The binder, an antibody Fv, covers a mostly helical surface of a bacterial glycosyltransferase, where a stretch near the start of the target sequence lies beside one near its end. All structures and outcomes described here are computational predictions of the interface, not measurements. Residues are numbered sequentially along each chain.

Target: MKSLPLLIFAKAPVPATVKTRLIPALGADGACTLYRRLLRHTLQQTAHWTGPRVLYCAPDSSHPEFRALASEFDLQLCNQHGDDLGMRMFNALSDHPEGALLIGTDCPDLDCSHLQQAAEALARHHSVFLPSEDGGYVLVGQQSAHPAPFADMRWSQPDVMSQSRQRLHAAGLNCWLGPTLWDLDEPEDLSRLQLDDQGES

Starting design: VH: QVQLQQPGAELVKPGASVKLSCKASGYTSKASVFHWVKQRPGRGLEWIGRIFLSLGITAYNEKFKSKATLTVDKPSSTAYMALSSLTSADSAVYYCARETYLKGDYSEYWGQGTTLTVSS VL: QAVVTQESALTTSPGETVTLTCRSSTGAIREDDWLNWVQEKPDHLFTGLIGGITKRIPGVPARFSGSLIGDKAALTITGGQTEDEAIYFCALSLGNDYVFGGGTKLTVL

Predicted structure:
Amino acid sequence: MKSLPLLIFAKAPVPATVKTRLIPALGADGACTLYRRLLRHTLQQTAHWTGPRVLYCAPDSSHPEFRALASEFDLQLCNQHGDDLGMRMFNALSDHPEGALLIGTDCPDLDCSHLQQAAEALARHHSVFLPSEDGGYVLVGQQSAHPAPFADMRWSQPDVMSQSRQRLHAAGLNCWLGPTLWDLDEPEDLSRLQLDDQGES
Amino acid sequence: QVQLQQPGAELVKPGASVKLSCKASGYTSKASVFHWVKQRPGRGLEWIGRIFLSLGITAYNEKFKSKATLTVDKPSSTAYMALSSLTSADSAVYYCARETYLKGDYSEYWGQGTTLTVSS
Amino acid sequence: QAVVTQESALTTSPGETVTLTCRSSTGAIREDDWLNWVQEKPDHLFTGLIGGITKRIPGVPARFSGSLIGDKAALTITGGQTEDEAIYFCALSLGNDYVFGGGTKLTVL
């Protein structure tokens, strides 16, 4: 019955620091512009989420665009903390002892129907995931933060989802896997992009 | 078969503006990126900028940021380059080139170029 | 300002293997860089050959291959033909820039 927080991980939209694998196709400024559109798209697609939404910023929340987005979308801002992605996710989930869902900004197809499925599954499972096609995940949720899927993980490997499941099983914790989605990361992914098209600028 | 159609020539006066077109014919992916390239005799190729067809996202060579404006018309698969405040230094052949990033494939096609003459 | 450097001219003969190189003033060209090769034939006919250092564009003859050799990108023509006489440009994606080399004039005698 509690409102389930949605934690949204985002990086400051600084050219050459975001979407760097798209720089060959779009240039550093173009890749950053796309990143900003994906960030805004994620906030729009999750705008009807009934729980609180918390934007977890890297390297911190000082970038002016984060403050503008927080005002526009009624978000709480927090800083990410930790030496790697795993520790940053674990620490963010630990801030919410009632449970939480955690997403990034790289999945164009993620919407509130996915969040609702994950929230329903979290009522019966300690951990929930929406897998990504590259072998990771685009969403993780936990009833309470547990380090097993996060500690000492080699990120950006095709076995991240399978190892996360195995580690949770070894800890005696059940998990649920939802539909597989995709992240926009490589130039070849640009052909899959279906954000609202703009006409002539 | 994909072809890029550019007008063969444009003649304009100094101080004017011109809008050059590059129309893709045949099947064109929305994931296409159009480049614009300047060629003057003995000066090699100068990259002007690129534009992503699907979203109109641009990146420019700093040298051309105040000179060139890139746009697209998605329904017609046409890229445009507007050049402003023309001088004799802008007289050149201007090419468009289309890159497409597809899973398993990369493609690149060039137009025949537009010869721009800025008459004093 | 980054400079991309190519041999100004090379001469080969039909049936011989020739290698053209492309070097960046910003450092070694690496596997994760994006570098293209394009051919200019007379009458300003440009044809893309290689994308992303090694990816042969569909329809390009198999005698054309792209690779890294030390700090440089390389275009190798294995068993060159008289119609391969052309100017060859590389272009390197660098941040916001897309930088062309000066071009290599290949003569086939």
């Amino acid at each position: 019955m509690k409102s389930l927080p949605l934690l949204i991980f985002a990086k400051a939209p600084v050219p050459a620091t975001v979407k760097t694998r798209l720089i060959p196709a779009l240039g550093a400024d173009g890749a950053c512009t796309l990143y900003r559109r994906l960030l805004r798209h994620t906030l729009q697609q999750t705008a009807h989420w009934t729980g609180p939404r918390v934007l977890y910023c890297a390297p911190d929340s000082s970038h002016p665009e984060f403050r503008a987005l927080a005002s526009e979308f009624d978000l709480q801002l927090c800083n990410q903390h930790g030496d790697d992605l795993g520790m940053r996710m674990f620490n963010a989930l630990s801030d919410h002892p009632e449970g939480a869902l955690l997403i990034g900004t790289d999945c164009p197809d993620l919407d509130c129907s996915h969040l609702q499925q994950a929230a329903e599954a979290l009522a019966r499972h300690h951990s929930v995931f929406l897998p990504s096609e590259d072998g990771g995940y685009v969403l993780v949720g936990q009833q309470s933060a547990h380090p097993a899927p996060f500690a000492d993980m080699r990120w950006s490997q095709p076995d991240v989802m399978s190892q996360s499941r195995q580690r949770l099983h070894a800890a005696g914790l059940n998990c649920w896997l939802g539909p597989t989605l995709w992240d926009l990361d490589e130039p070849e992914d640009l052909s899959r992009l279906q954000l609202d098209d703009q006409g002539e600028s | 078969q994909v072809q890029l159609q550019q007008p063969g020539a444009e003649l304009v006066k100094p101080g004017a503006s011109v809008k050059l077109s590059c129309k893709a014919s045949g099947y064109t992916s929305k994931a296409s990126v159009f480049h614009w390239v300047k060629q003057r005799p003995g000066r090699g190729l100068e990259w002007i900028g690129r534009i992503f067809l699907s979203l109109g996202i641009t990146a420019y060579n700093e040298k051309f940021k105040s000179k060139a404006t890139l746009t697209v018309d998605k329904p017609s698969s046409t890229a445009y380059m507007a050049l402003s405040s023309l001088t004799s230094a802008d007289s050149a052949v201007y090419y468009c080139a289309r890159e497409t990033y597809l899973k398993g494939d990369y493609s690149e096609y060039w137009g025949q170029g537009t010869t721009l003459t800025v008459s004093s | 300002q980054a400079v991309v450097t190519q041999e100004s001219a090379l001469t080969t003969s039909p049936g011989e293997t020739v290698t053209l190189t492309c070097r960046s003033s910003t450092g070694a060209i690496r596997e994760d860089d994006w570098l293209n090769w394009v051919q200019e034939k007379p009458d300003h006919l440009f044809t893309g050959l290689i994308g992303g250092i090694t990816k042969r564009i569909p329809g390009v003859p198999a005698r054309f291959s792209g690779s890294l050799i030390g700090d440089k990108a390389a275009l190798t023509i294995t068993g060159g033909q008289t119609e391969d006489e052309a100017i060859y440009f590389c272009a390197l994606s660098l941040g916001n820039d897309y930088v062309f080399g000066g071009g290599t004039k290949l003569t086939v005698l």

On the target, the site spans parts of Ile23 to Arg37 and Pro187 to Asp197, mixing nonpolar residues such as Pro24, Leu26 and Leu190 with charged ones such as Asp29 and Glu188. Each trial is compared with the baseline, the best design up to that point.

## Trial 1: light-chain D32N

Light-chain D32N seems, in the prediction, to hurt binding severely. Asp32 in CDR-L1 has no steady contact with the target, yet replacing its carboxylate with a neutral amide leaves the complex without a reliable pose. The contacts do not explain this, and the baseline stands.

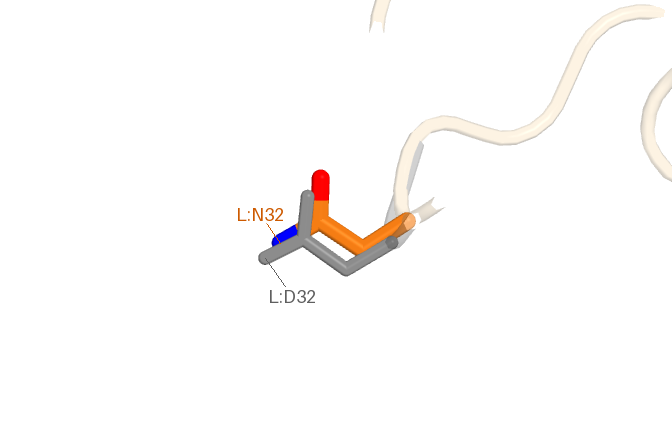
Light-chain D32N, with the old side chain gray and the new one orange; no target residue, otherwise shown in blue, is close enough to be drawn. The close-ups each come from a single predicted structure, whose polar contacts are dashed; some don't hold up in repeat predictions, and the text doesn't count them.

## Trial 2: heavy-chain R50Y

If heavy-chain R50Y is made, the binder is expected to bind far worse. Arg50 in CDR-H2 hydrogen-bonds to the backbone of target Pro24 and rests against Leu26. The tyrosine variant cannot be placed with confidence. A rigid ring probably cannot reproduce the reach and hydrogen bonding of arginine, which is retained.

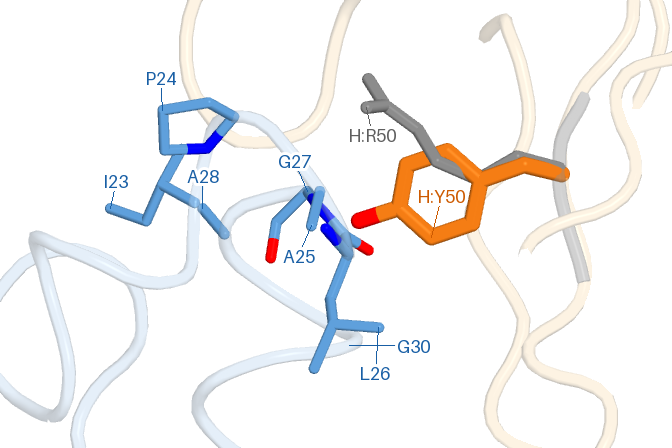
Heavy-chain R50Y, laid onto the earlier pose, near target Pro24, Ala25 and Leu26.

## Trial 3: heavy-chain L102G

With heavy-chain L102G, predicted binding goes down. Leu102 in CDR-H3 only grazes target Glu188 and Ser191, and glycine keeps just the faint contact with Glu188. So little is lost that added loop flexibility may be the larger cost. Leucine stays.

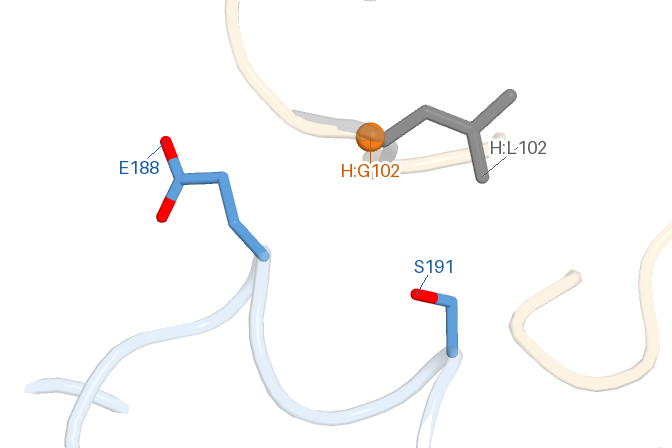
Heavy-chain L102G beside target Glu188 and Ser191.

## Trial 4: heavy-chain A59F

Modelled binding after heavy-chain A59F moves sharply downward. Ala59 in CDR-H2 lightly touches target Leu26 and Gly27, whereas phenylalanine yields no dependable pose. The gap here probably has too little room for a ring, and the change is dropped.

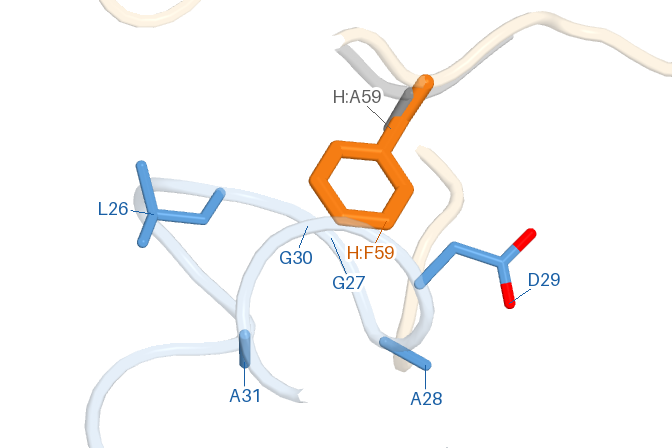
Heavy-chain A59F, laid onto the earlier pose, near target Leu26, Gly27 and Ala28.

## Trial 5: light-chain N96H

Light-chain N96H appears to do great harm to predicted binding. Asn96 in CDR-L3 lies against target Ala28 and Asp29, hydrogen-bonding to the backbone of both and also to the Asp29 side chain. With histidine, the placement of the binder becomes uncertain. The compact amide likely meets a bonding geometry that the larger imidazole cannot, so asparagine remains.

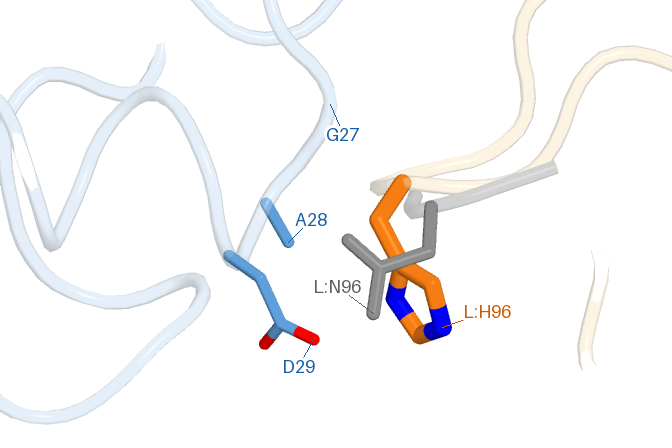
Light-chain N96H, laid onto the earlier pose, near target Gly27, Ala28 and Asp29.

## Trial 6: light-chain K55A

If light-chain K55A is made, the binder is predicted to bind worse. Lys55 in CDR-L2 forms a salt bridge with target Glu188. Alanine has neither the charge nor the length for this, and its variant has no trustworthy pose. The charge pair appears to help position the light chain, and lysine is kept.

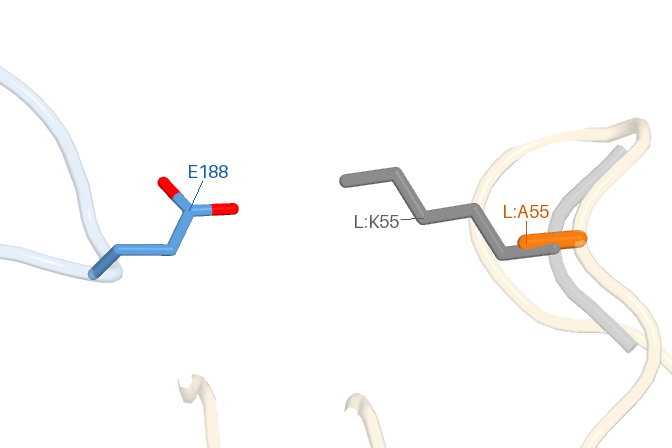
Light-chain K55A opposite target Glu188.

## Trial 7: heavy-chain Y101F

With heavy-chain Y101F, computed binding goes up. Both rings at this CDR-H3 position pack against target Ala25 and Pro187, so the contacts alone do not explain the gain. The tyrosine hydroxyl makes no hydrogen bond to the target, and removing it may spare the cost of burying a polar group against nonpolar residues. Phe101 enters the baseline.

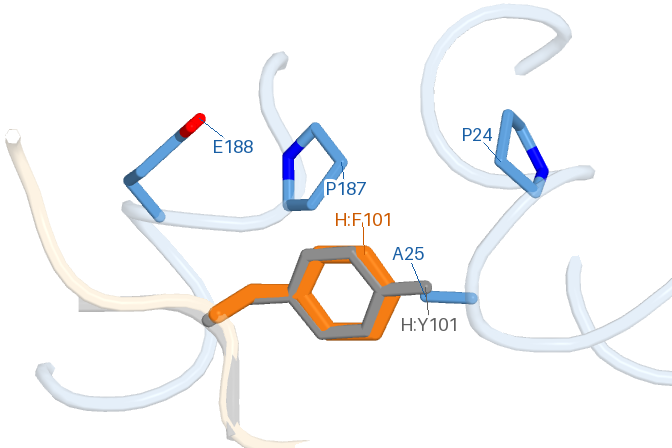
Heavy-chain Y101F among target Pro24, Ala25, Pro187 and Glu188.

## Trial 8: heavy-chain A31G

Predicted binding after heavy-chain A31G moves upward. Ala31 in CDR-H1 presses on target Leu190 and Ser191, while glycine only brushes them. A gain with less contact suggests that the methyl group crowds this helix, or that the loop benefits from the backbone freedom of glycine. Gly31 joins Phe101 in the baseline.

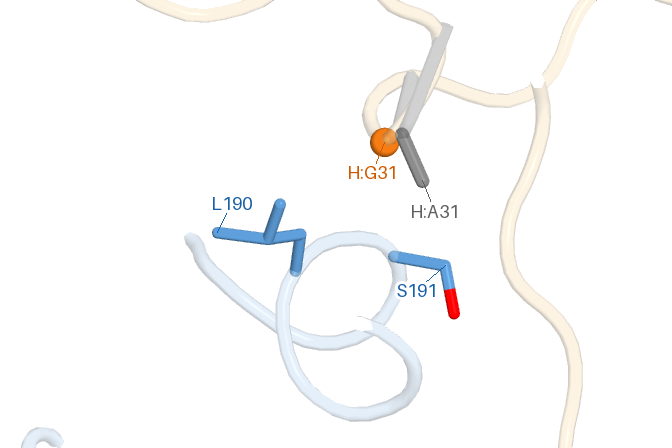
Heavy-chain A31G beside target Leu190 and Ser191.

## Trial 9: heavy-chain G31F

Heavy-chain G31F seems to hurt modelled binding. The light touch of glycine on target Leu190 and Ser191 gives way to a ring packed on Ser191 alone. A small polar serine offers little to a bulky hydrophobic group, and the result fits the idea of limited room. Glycine stays.

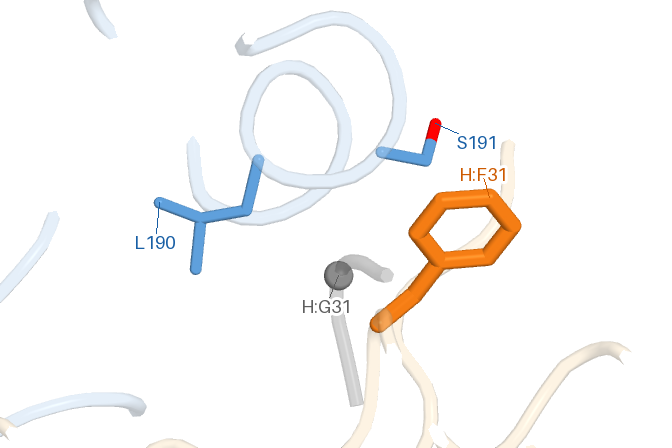
Heavy-chain G31F beside target Leu190 and Ser191.

## Trial 10: heavy-chain G31P

If heavy-chain G31P is made, the binder is expected to bind less well. Proline makes more contact than glycine, meeting target Pro187, Glu188 and Ser191, but its neighbours shift. Heavy-chain Val33 and Phe52 gain target Ala25, and Ile57 gains target Leu26. Heavy-chain Arg50 loses Leu26, while Leu55 loses target Leu195 and its backbone hydrogen bond to target Arg37. Rigid proline may suit this close approach poorly, and it is not adopted.

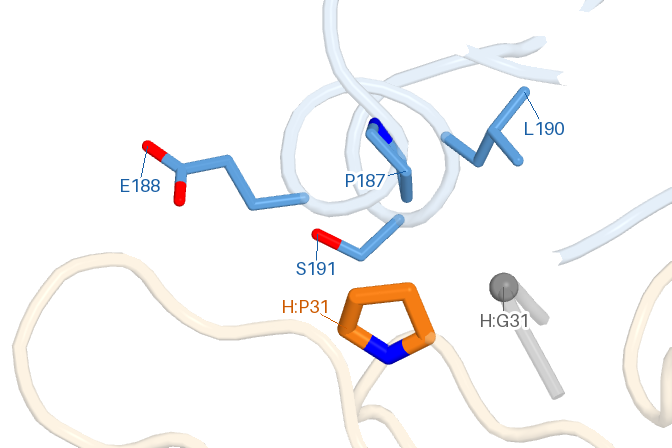
Heavy-chain G31P near target Pro187, Glu188, Leu190 and Ser191.

## Trial 11: heavy-chain L55I

With heavy-chain L55I, predicted binding falls steeply. In the baseline, Leu55 in CDR-H2 packs against target Arg37 and Leu195, and its backbone hydrogen-bonds to Arg37. Isoleucine loses that bond and only skims Leu34, Arg37 and Leu195. The two are equal in size, so branching next to the backbone probably spoils the fit. Leucine is retained.

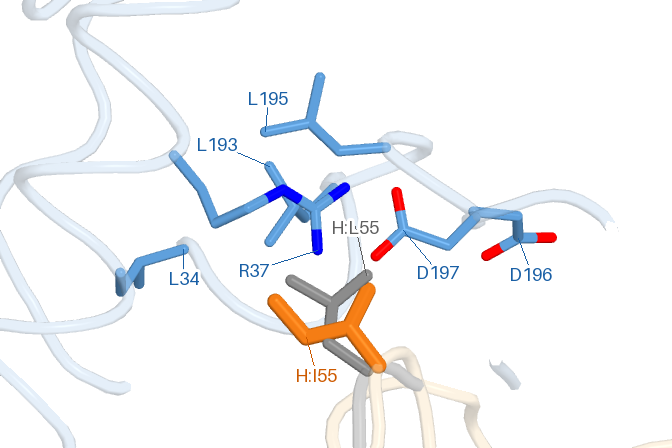
Heavy-chain L55I near target Leu34, Arg37 and Leu195.

## Trial 12: heavy-chain F52M

Computed binding after heavy-chain F52M moves downward. Phe52 in CDR-H2 sits against target Leu26, Leu190 and Leu193, linking both stretches of the site. Methionine keeps Leu26 and Leu190 but not Leu193. A flexible chain may fill this leucine cluster less well than a flat ring, and the baseline is unchanged.

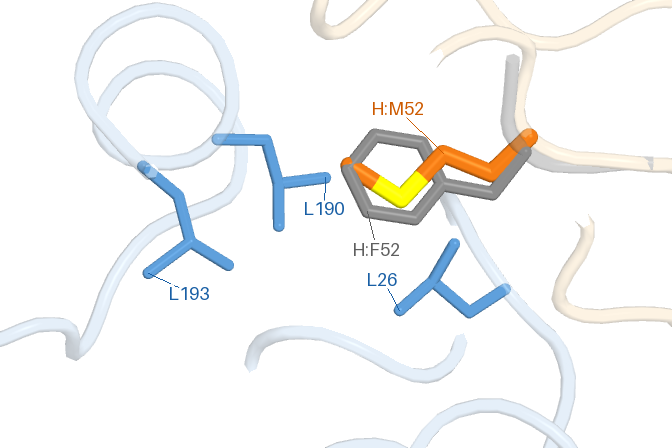
Heavy-chain F52M among target Leu26, Leu190 and Leu193.

## Trial 13: heavy-chain I57T

Heavy-chain I57T seems to matter little for predicted binding. Ile57 in CDR-H2 covers target Gly30, Thr33 and Leu34, while the smaller threonine reaches only Thr33. Heavy-chain Arg50 gains contact with target Ala25, and Leu55 loses its backbone bond to target Arg37. That bond thus looks dispensable, which points to packing or loop shape as the problem with L55I. With no advantage from threonine, isoleucine stays.

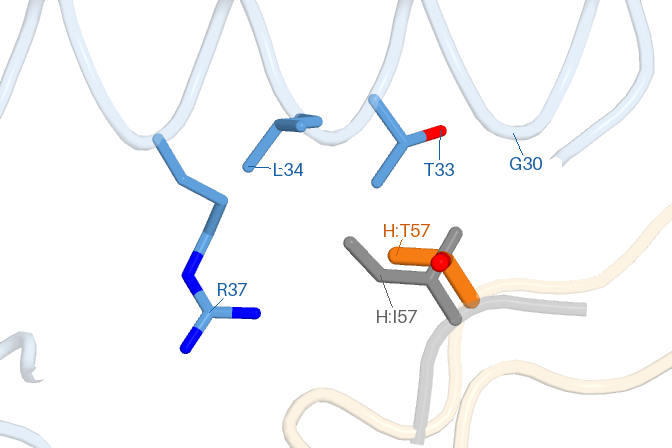
Heavy-chain I57T beside target Gly30, Thr33, Leu34 and Arg37.

## Trial 14: heavy-chain F52H

If heavy-chain F52H is made, the binder is modelled to bind about equally well. Like methionine, histidine holds target Leu26 and Leu190 and loses Leu193, so ring shape may count for more than that lost contact. Adjustments nearby may also compensate: heavy-chain Val33, Ile57 and Phe101 gain target Ala25, Leu26 and Pro24, respectively. Heavy-chain Arg50 leaves Leu26, however, and Leu55 loses target Leu195 and the bond to Arg37. Phenylalanine is kept.

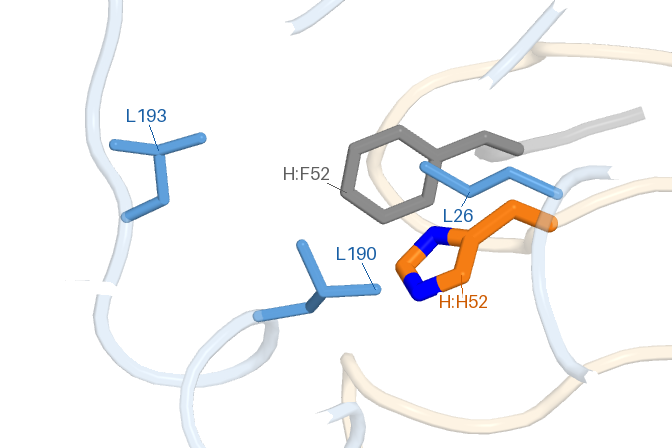
Heavy-chain F52H among target Leu26, Leu190 and Leu193.

## Trial 15: light-chain W34D

With light-chain W34D, predicted binding stays roughly where it is. Trp34 in CDR-L1 lies against target Pro24, and so does the much smaller, charged aspartate. The large indole is apparently unnecessary for this contact, but aspartate brings no gain and is not carried forward.

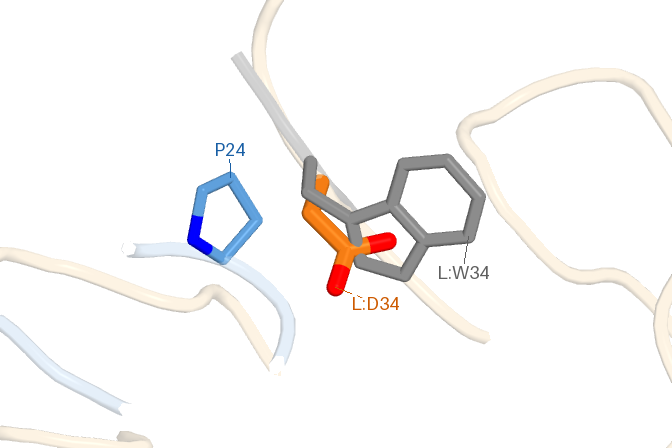
Light-chain W34D beside target Pro24.

## Trial 16: heavy-chain F101H

Modelled binding after heavy-chain F101H moves neither clearly up nor down. Histidine keeps target Pro187 and trades Ala25 for Glu188, while heavy-chain Arg50 gains a hydrogen bond to the Ala25 backbone. These polar contacts may offset the lost nonpolar packing. Phe101 remains.

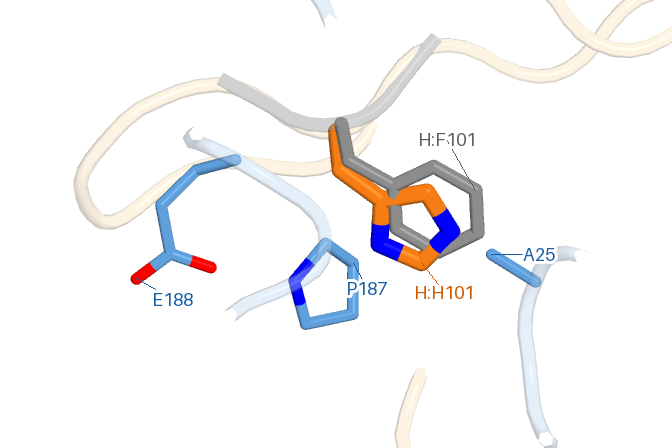
Heavy-chain F101H near target Ala25, Pro187 and Glu188.

## Trial 17: light-chain W34L

Light-chain W34L seems, by prediction, to help binding. Leucine packs on target Pro24 just as tryptophan and aspartate do, so the contact itself does not distinguish them. A medium nonpolar side chain may suit the proline ring by avoiding both excess bulk and charge. Leu34 enters the baseline.

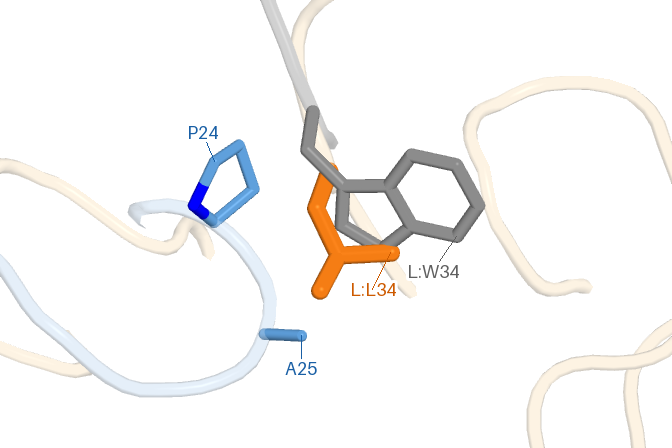
Light-chain W34L beside target Pro24 and Ala25.

## The final design and what the target favors

The best design carries heavy-chain A31G + Y101F and light-chain W34L. It has a confidently modelled interface and is predicted to bind far better than the starting design.

Final design: VH: QVQLQQPGAELVKPGASVKLSCKASGYTSKGSVFHWVKQRPGRGLEWIGRIFLSLGITAYNEKFKSKATLTVDKPSSTAYMALSSLTSADSAVYYCARETFLKGDYSEYWGQGTTLTVSS VL: QAVVTQESALTTSPGETVTLTCRSSTGAIREDDLLNWVQEKPDHLFTGLIGGITKRIPGVPARFSGSLIGDKAALTITGGQTEDEAIYFCALSLGNDYVFGGGTKLTVL

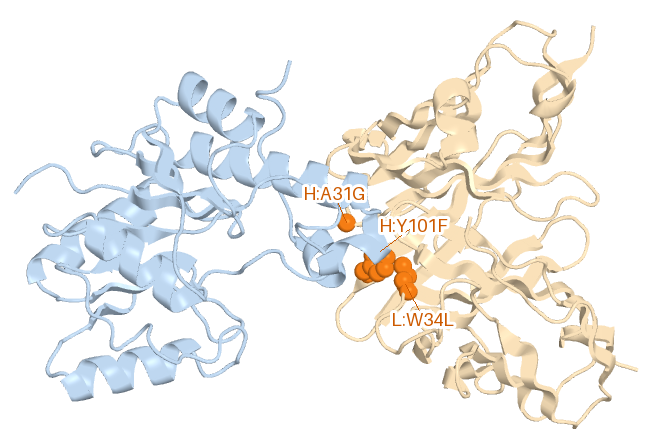
The whole final complex, with the target pale blue, the binder pale orange and the side chains that differ from the start as orange spheres.

The predictions favor keeping the polar anchors: heavy-chain Arg50 at the backbone of target Pro24, light-chain Asn96 at target Ala28 and Asp29, and light-chain Lys55 opposite target Glu188. Light-chain Gly95 and Ser93 also hydrogen-bond to the target backbone, and heavy-chain Lys74 pairs with target Asp197, though these positions are untested.

For packing, they favor phenylalanine or histidine at heavy-chain 52, against target Leu26 and Leu190, and at heavy-chain 101, against target Pro187. Leucine is preferred at heavy-chain 55, on target Arg37 and Leu195, and at light-chain 34, on target Pro24. Heavy-chain 57 accepts isoleucine or threonine.

They disfavor anything tried that is larger than glycine at heavy-chain 31, a bulky ring at heavy-chain 59, methionine at heavy-chain 52 and isoleucine at heavy-chain 55. Light-chain Asp32 and heavy-chain Leu102 are best left in place despite making little or no contact. Overall, the computed gains come from trimming side chains at existing contacts while the anchors stay intact.